# Mutations in an antibody Fv against a DUF4258 domain-containing protein

Target, a DUF4258 domain-containing protein from a Bacillota bacterium: MISEAFIRTCAKHDRLVLSKHALHKMSKEGITYEQVREAIVSGGVMETQHFGKDTKVLFQQGGDRGPEFYVVVAACDPPDVVTVCRVWEDVWALSGQTLKRR

Starting binder, with heavy (H:) and light (L:) chains each numbered sequentially: VH: EVQLVESGGGLMRPGGSLKLSCAASGFTFSDYSMSWVRQTPEKRLEWVAYISSDGGRTYYADTEKGRFTISRDNAKNTLYLQLSSLKIEDTAMYYCVRLGSPYSKDAYWGQGTSVTVSS VL: DIKMTQSPSSMYASLGERVTFTCKASQDIHKQVSWFQQRPGKSPKTLIYRADKLKDGVPSRFSGSGSGQDYSLTISSLEYEDMGVYFCLQMIIVHQTFGGGTKLELK

All structures and outcomes here are computed predictions, and none has been confirmed by experiment.

## Asparagine in place of H:Arg57, lysine in place of L:Gln32, threonine in place of L:Ile93

H:Arg57 rests against the target's Cys76, L:Gln32 hydrogen-bonds to its Asp14, and L:Ile93 lies against its Lys20. Together, these mutations strengthen predicted binding, and the variant becomes the running best.

H:Asn57 keeps the Cys76 contact and adds a hydrogen bond to the target's Asp77 backbone. L:Lys32 meets target Tyr33, while L:Thr93 only grazes Val17, Leu18 and Leu23. The new backbone bond may help, but the three contributions cannot be separated.

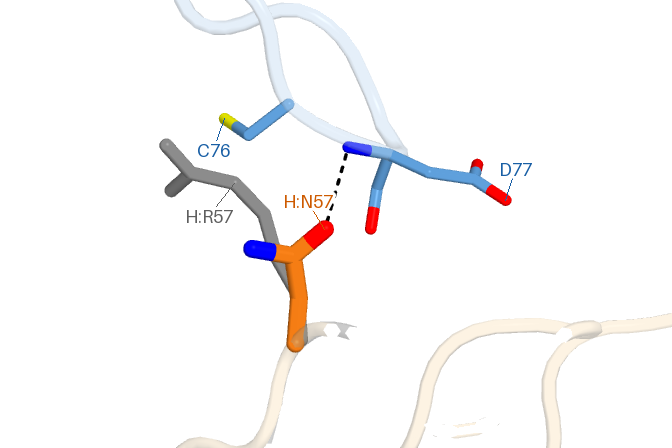
Asparagine (orange) in place of H:Arg57 (gray), with target Cys76 and Asp77 (blue) and the old binder laid onto the new pose. Here and below, any dashes link polar atoms that lie close in one sampled model; some don't hold up in repeat predictions, and the text doesn't count them.

## Tryptophan in place of H:Ser52, threonine in place of L:Asp28, phenylalanine in place of L:Ile92

H:Ser52 sits against target Asp77, and L:Asp28 brushes Leu23. L:Ile92 contacts target Leu18 and Leu23 and shares a backbone-to-backbone hydrogen bond with Leu18. Where these mutations are made, predicted affinity falls steeply.

No reliable pose emerges. The aromatic rings may be too bulky, though there are no contacts to confirm it. The running best stands.

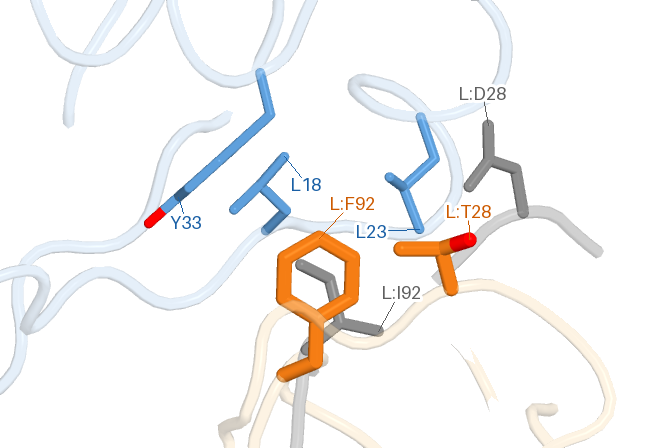
Phenylalanine in place of L:Ile92 and threonine in place of L:Asp28, with target Leu18, Leu23 and Tyr33.

## Asparagine in place of L:Thr93

L:Thr93 lightly touches the target's Val17, Leu18 and Leu23. The computed verdict on asparagine is reduced binding, so threonine stays.

Asparagine grazes the same residues, so the contacts do not explain the loss. Its more polar amide may suit these hydrophobic neighbours less well.

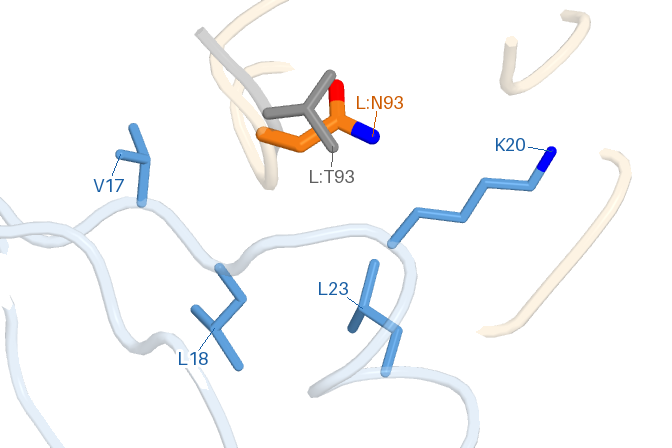
Asparagine in place of L:Thr93, with target Val17, Leu18, Lys20 and Leu23.

## Histidine in place of H:Ser52, tyrosine in place of L:His30, threonine in place of L:Lys32

H:Ser52 contacts target Asp77, while L:His30 and L:Lys32 both lean on target Tyr33. This variant's modelled binding is far weaker than that of the running best, and it is set aside.

The binder cannot be placed with confidence. Disturbing both partners of Tyr33 could be responsible, as could a ring beside Asp77.

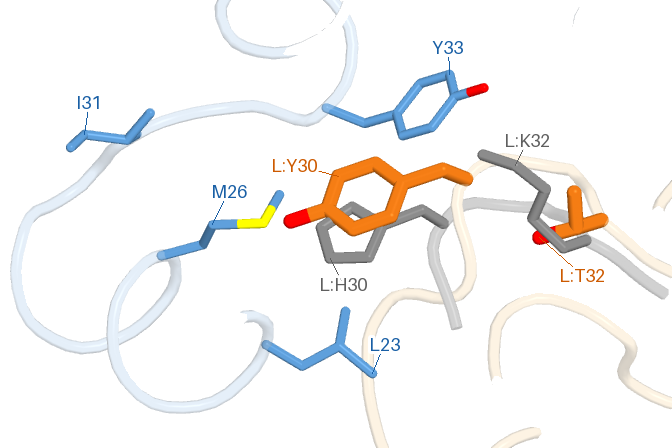
Tyrosine in place of L:His30 and threonine in place of L:Lys32, with target Leu23, Met26, Ile31 and Tyr33.

## Leucine in place of H:Asp31, threonine in place of H:Tyr50, arginine in place of H:Ser52

H:Asp31 has no stable contact. H:Tyr50 hydrogen-bonds to the target's Asp77 backbone and lies against Pro78, while H:Ser52 touches Asp77. If these mutations are made, the binder is expected to bind worse, and none is kept.

H:Leu31 skims target Asp77 and H:Arg52 meets Cys76 and Asp77, but H:Thr50 makes no lasting contact. H:Asn57 also loses its bond to the Asp77 backbone. The new contacts probably fail to replace those hydrogen bonds.

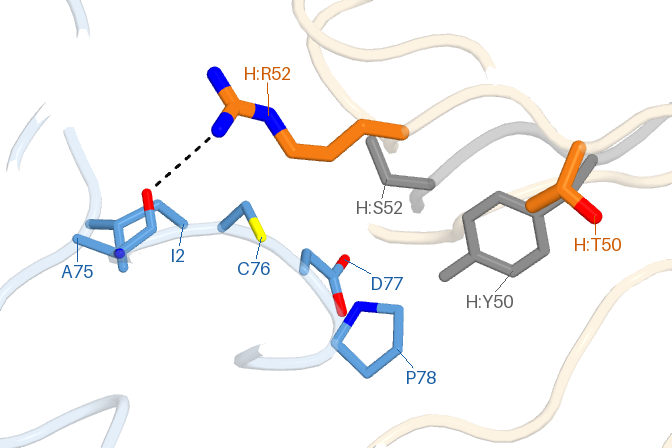
Arginine in place of H:Ser52 and threonine in place of H:Tyr50, with target Ile2, Ala75, Cys76, Asp77 and Pro78.

## Leucine in place of L:Ile92

L:Ile92 pairs its backbone with target Leu18 and nestles against Leu18 and Leu23. With leucine, predicted affinity decreases, so isoleucine remains.

Leucine keeps the Leu18 interactions but trades Leu23 for target Tyr33, and the pose shifts. H:Tyr59 gains packing and a hydrogen bond with target Asp80, and H:Asp62 a salt bridge with Lys20. However, H:Tyr50 leaves target Pro78, H:Ser52 leaves Asp77, and H:Asn57 loses its backbone bond. Isoleucine's branching may help hold the whole binder in register.

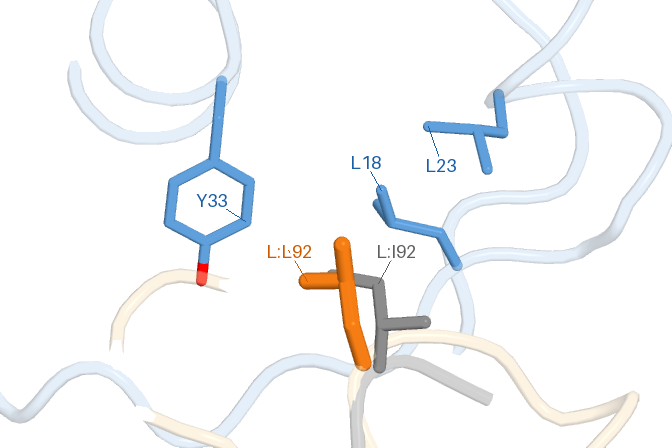
Leucine in place of L:Ile92, with target Leu18, Leu23 and Tyr33.

## Isoleucine in place of L:Val94

In the running best, L:Val94 only just reaches target Val17. Isoleucine strengthens predicted binding and is carried forward.

L:Ile94 settles against target Pro78. Its extra carbon probably bridges a small gap to the nonpolar proline ring.

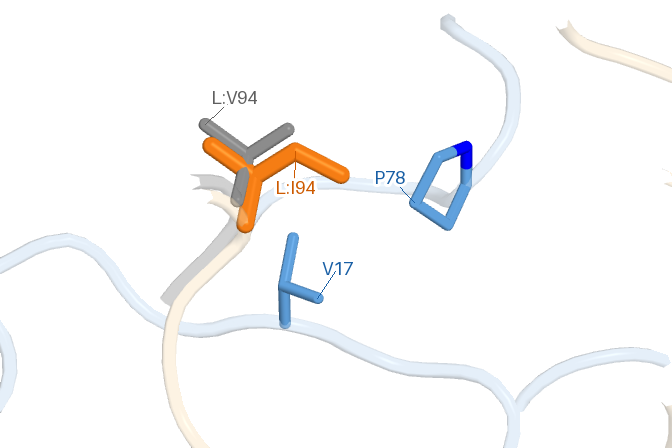
Isoleucine in place of L:Val94, with target Val17 and Pro78.

## Glycine in place of H:Ser101

H:Ser101, in CDR-H3, lies against target Arg15. Where glycine is introduced, modelled affinity drops sharply, and serine is retained.

The variant has no dependable pose. Removing the side chain may both cost the Arg15 contact and make the loop too flexible.

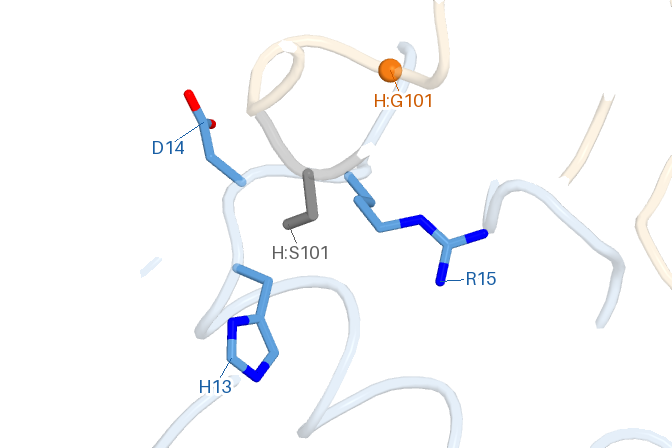
Glycine in place of H:Ser101, laid onto the earlier design's pose, with target His13, Asp14 and Arg15.

## Proline in place of H:Tyr103

H:Tyr103 makes only glancing contact with target Arg15. The computed verdict on proline is improved binding, and it joins the running best.

H:Pro103 merely brushes target Asp14 and Arg15, but H:Pro102 now presses against Asp14 and L:Arg50 against Tyr33. L:Lys32 loses a hydrogen bond to the Asp14 backbone. Proline may act indirectly, stiffening CDR-H3 in a shape that fits.

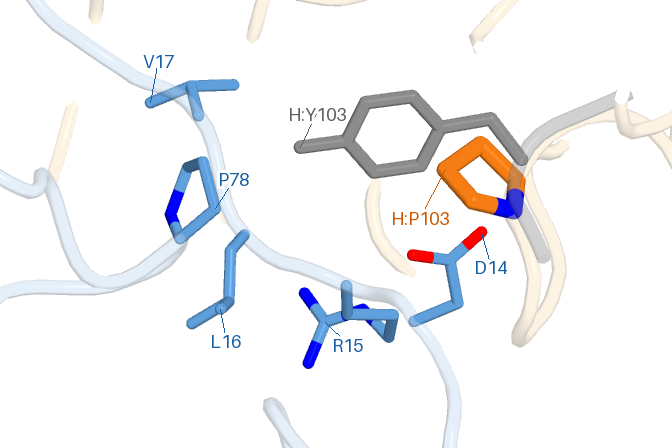
Proline in place of H:Tyr103, with target Asp14, Arg15, Leu16, Val17 and Pro78.

## Tryptophan in place of H:Ser33, arginine in place of H:Asn57, methionine in place of L:Thr93

H:Ser33 hydrogen-bonds to target Arg15. H:Asn57 contacts target Cys76 and Asp77, bonding to the latter's backbone, and L:Thr93 skims Val17, Leu18 and Leu23. This variant's predicted binding is much weaker than that of the running best, which stands.

H:Trp33 covers target Arg15, Asp77 and Pro78 and hydrogen-bonds to Asp77, L:Met93 reaches Lys20 and Leu23, and the H:Gly100 backbone bonds to Arg15. Yet H:Arg57 keeps only Cys76, H:Tyr50 and H:Ser52 lose packing, and L:Arg50 nears the like-charged target Arg37. These costs apparently outweigh the gains.

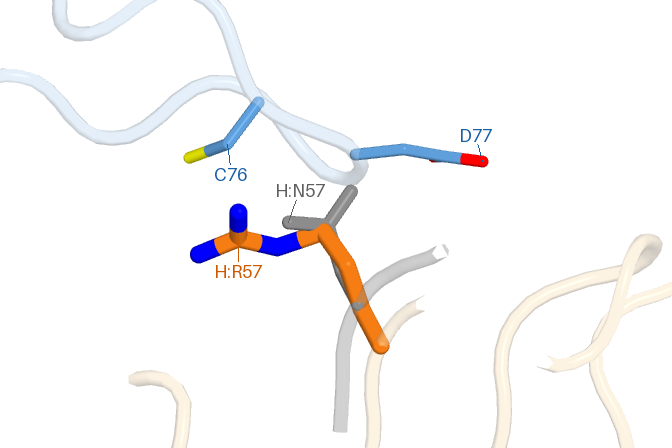
Arginine in place of H:Asn57, with target Cys76 and Asp77.

## Tryptophan in place of H:Tyr50, alanine in place of H:Asn57, phenylalanine in place of L:Ile92

H:Tyr50 and H:Asn57 both hydrogen-bond to the target's Asp77 backbone, and L:Ile92 holds Leu18 and Leu23. If all three are replaced, the binder is expected to bind far worse, so they stay.

No trustworthy pose results. Alanine's side chain cannot hydrogen-bond, and the larger rings may fit poorly, but no single mutation can be blamed.

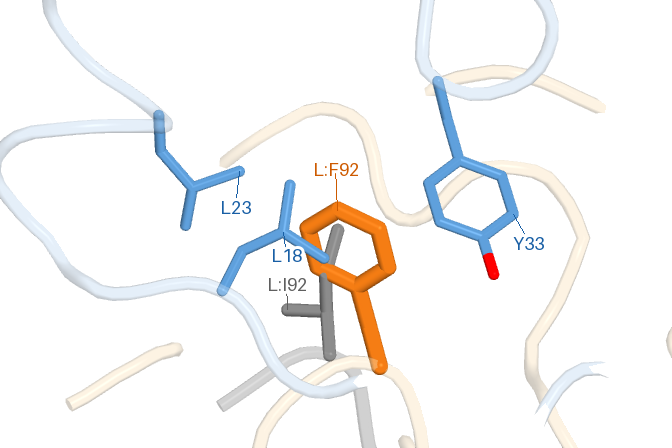
Phenylalanine in place of L:Ile92, laid onto the earlier design's pose, with target Leu18, Leu23 and Tyr33.

## Tyrosine in place of L:Lys32

L:Lys32 now forms a salt bridge with target Asp14, hydrogen-bonds to the Leu16 backbone and to Tyr33, and lies along Tyr33. The tyrosine variant's predicted affinity decreases, and lysine is kept.

Tyrosine still contacts Tyr33 and bonds to the Asp14 backbone, but cannot form the salt bridge, a likely cause of the loss. H:Asn57, H:Pro102 and L:Arg50 also lose packing, and H:Asp54 approaches the like-charged target Asp77.

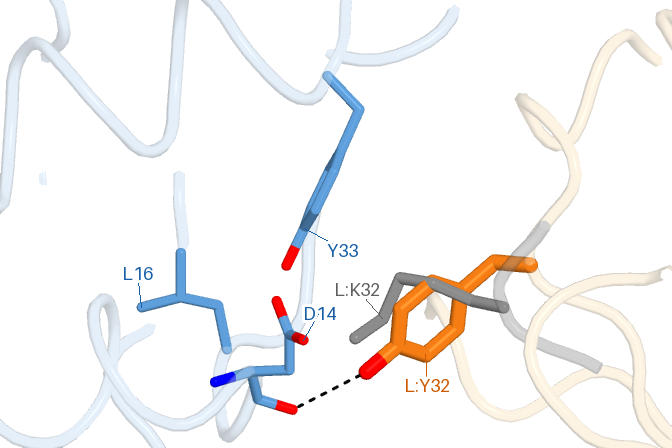
Tyrosine in place of L:Lys32, with target Asp14, Leu16 and Tyr33.

## Tyrosine in place of L:Gln27

L:Gln27, in CDR-L1, grazes target Leu23. Tyrosine leaves predicted binding essentially unchanged and is not adopted.

The ring lies against target Lys20 and Leu23, suggesting that extra packing here adds little.

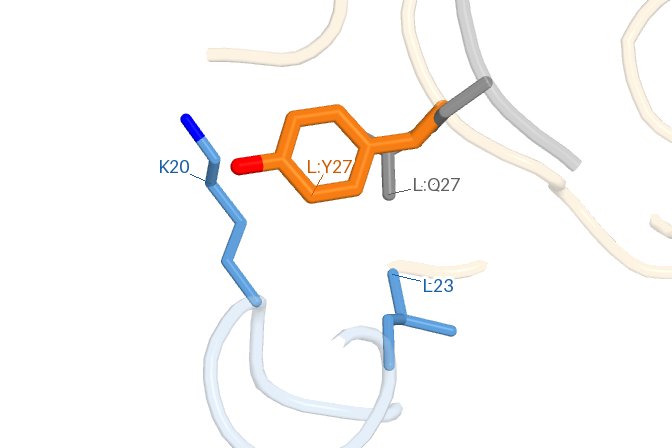
Tyrosine in place of L:Gln27, with target Lys20 and Leu23.

## Lysine in place of L:Arg50

L:Arg50, in CDR-L2, forms salt bridges with target Asp14 and Glu34 and rests against Asp14 and Tyr33. Where lysine is introduced, computed affinity is roughly preserved, and the running best keeps arginine.

Lysine retains only the Asp14 packing and salt bridge, while H:Pro102 loses its contact with that residue. The charge pair with Asp14 therefore seems more important than the one with Glu34.

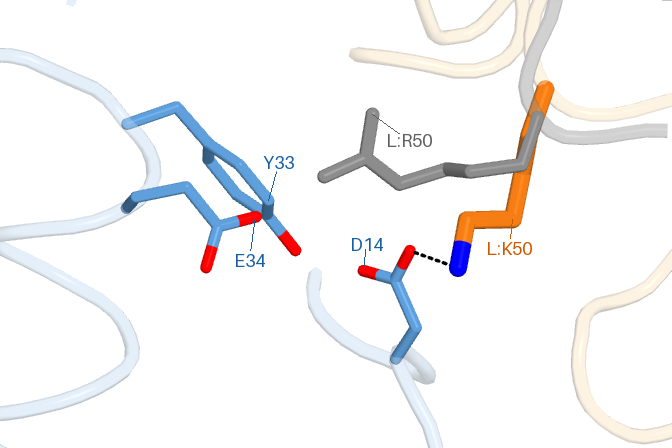
Lysine in place of L:Arg50, with target Asp14, Tyr33 and Glu34.

## Serine in place of H:Tyr59

H:Tyr59, in CDR-H2, lightly touches target Cys76, Asp77 and Pro78. The modelled verdict on serine is greatly reduced binding, so tyrosine stays.

Serine has no stable contact, and H:Pro102 parts from target Asp14. These small changes hardly explain so large a loss, though the ring may support neighbouring binder residues.

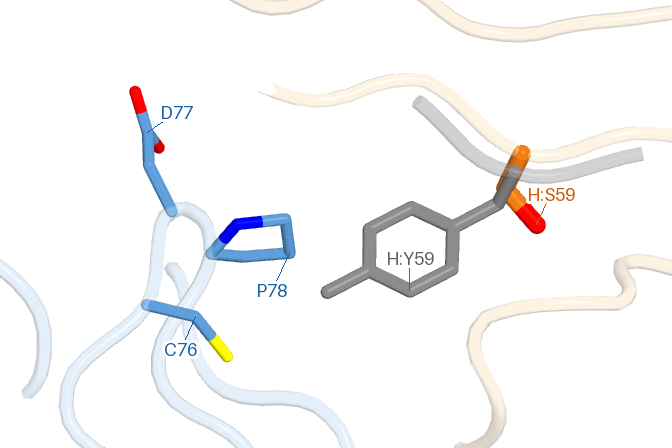
Serine in place of H:Tyr59, with target Cys76, Asp77 and Pro78.

## Threonine in place of H:Ser52, leucine in place of H:Gly100, isoleucine in place of L:Thr93

H:Ser52 sits against target Asp77, H:Gly100 brushes Arg15, and L:Thr93 grazes Val17, Leu18 and Leu23. This variant's predicted binding is far weaker than that of the running best, and it is dropped.

L:Ile93 reaches target Lys20, L:Lys32 gains a bond to the Asp14 backbone, and H:Leu100 still only brushes Arg15. H:Thr52 scarcely meets target Asp77, and H:Asn57 loses its hold on Cys76 and Asp77. Releasing that loop is the likeliest cost.

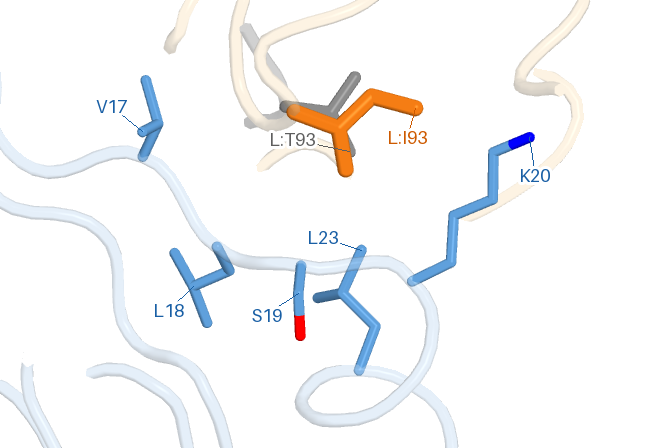
Isoleucine in place of L:Thr93, with target Val17, Leu18, Ser19, Lys20 and Leu23.

## Tryptophan in place of L:His30

L:His30 leans on target Tyr33. If tryptophan is introduced, the binder is expected to bind about equally well, and histidine remains.

The larger ring keeps Tyr33 and adds target Met26 and Thr32. There appears to be room for bulk here, but little reward.

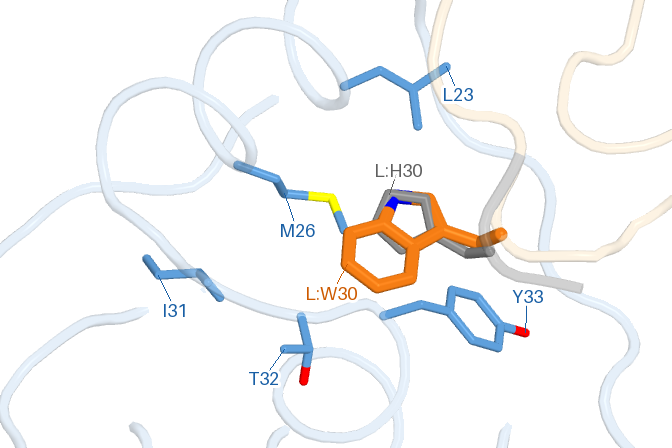
Tryptophan in place of L:His30, with target Leu23, Met26, Ile31, Thr32 and Tyr33.

## The overall best design

The best design carries H:Asn57, H:Pro103, L:Lys32, L:Thr93 and L:Ile94. Its interface is confidently modelled, and it is predicted to bind far better than the starting binder.

Its sequence: VH: EVQLVESGGGLMRPGGSLKLSCAASGFTFSDYSMSWVRQTPEKRLEWVAYISSDGGNTYYADTEKGRFTISRDNAKNTLYLQLSSLKIEDTAMYYCVRLGSPPSKDAYWGQGTSVTVSS VL: DIKMTQSPSSMYASLGERVTFTCKASQDIHKKVSWFQQRPGKSPKTLIYRADKLKDGVPSRFSGSGSGQDYSLTISSLEYEDMGVYFCLQMITIHQTFGGGTKLELK

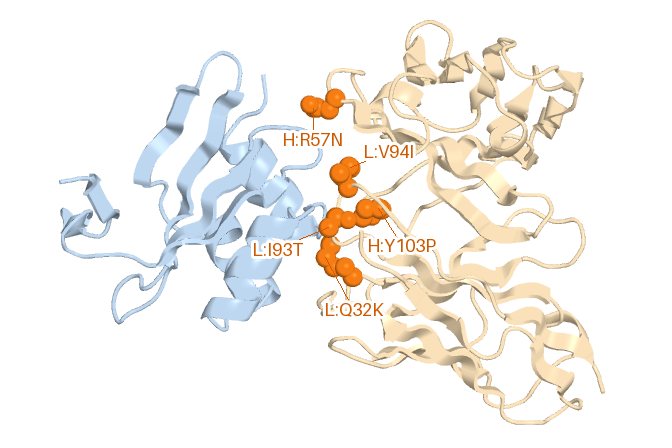
The whole final complex, with the target pale blue, the binder pale orange and the side chains that differ from the start as orange spheres.

## What this target wants from a binder

The predictions favor a firm hold on the target's loop from Cys76 to Pro78. That means hydrogen-bonding side chains at H:Tyr50 and H:Asn57 for the Asp77 backbone, hydrophobic L:Ile94 against Pro78 and Val17, and the ring of H:Tyr59 nearby. Small H:Ser52 also looks worth keeping, although it is only ever replaced alongside other mutations.

Around target Asp14 and Arg15, they favor positive charges at L:Lys32 and L:Arg50, with lysine serving about as well at the latter. Small polar H:Ser33 and H:Ser101 meet Arg15, and rigid H:Pro103 probably shapes CDR-H3. At target Leu18 and Leu23, L:Ile92 is preferred to leucine, and L:Thr93 to asparagine.

The predictions argue against trimming H:Tyr59 or H:Ser101, removing the charge of L:Lys32, or gaining contacts at the expense of the target's Asp77 loop. Larger aromatics in place of L:Gln27 or L:His30 are tolerated, but bring no clear gain in predicted affinity.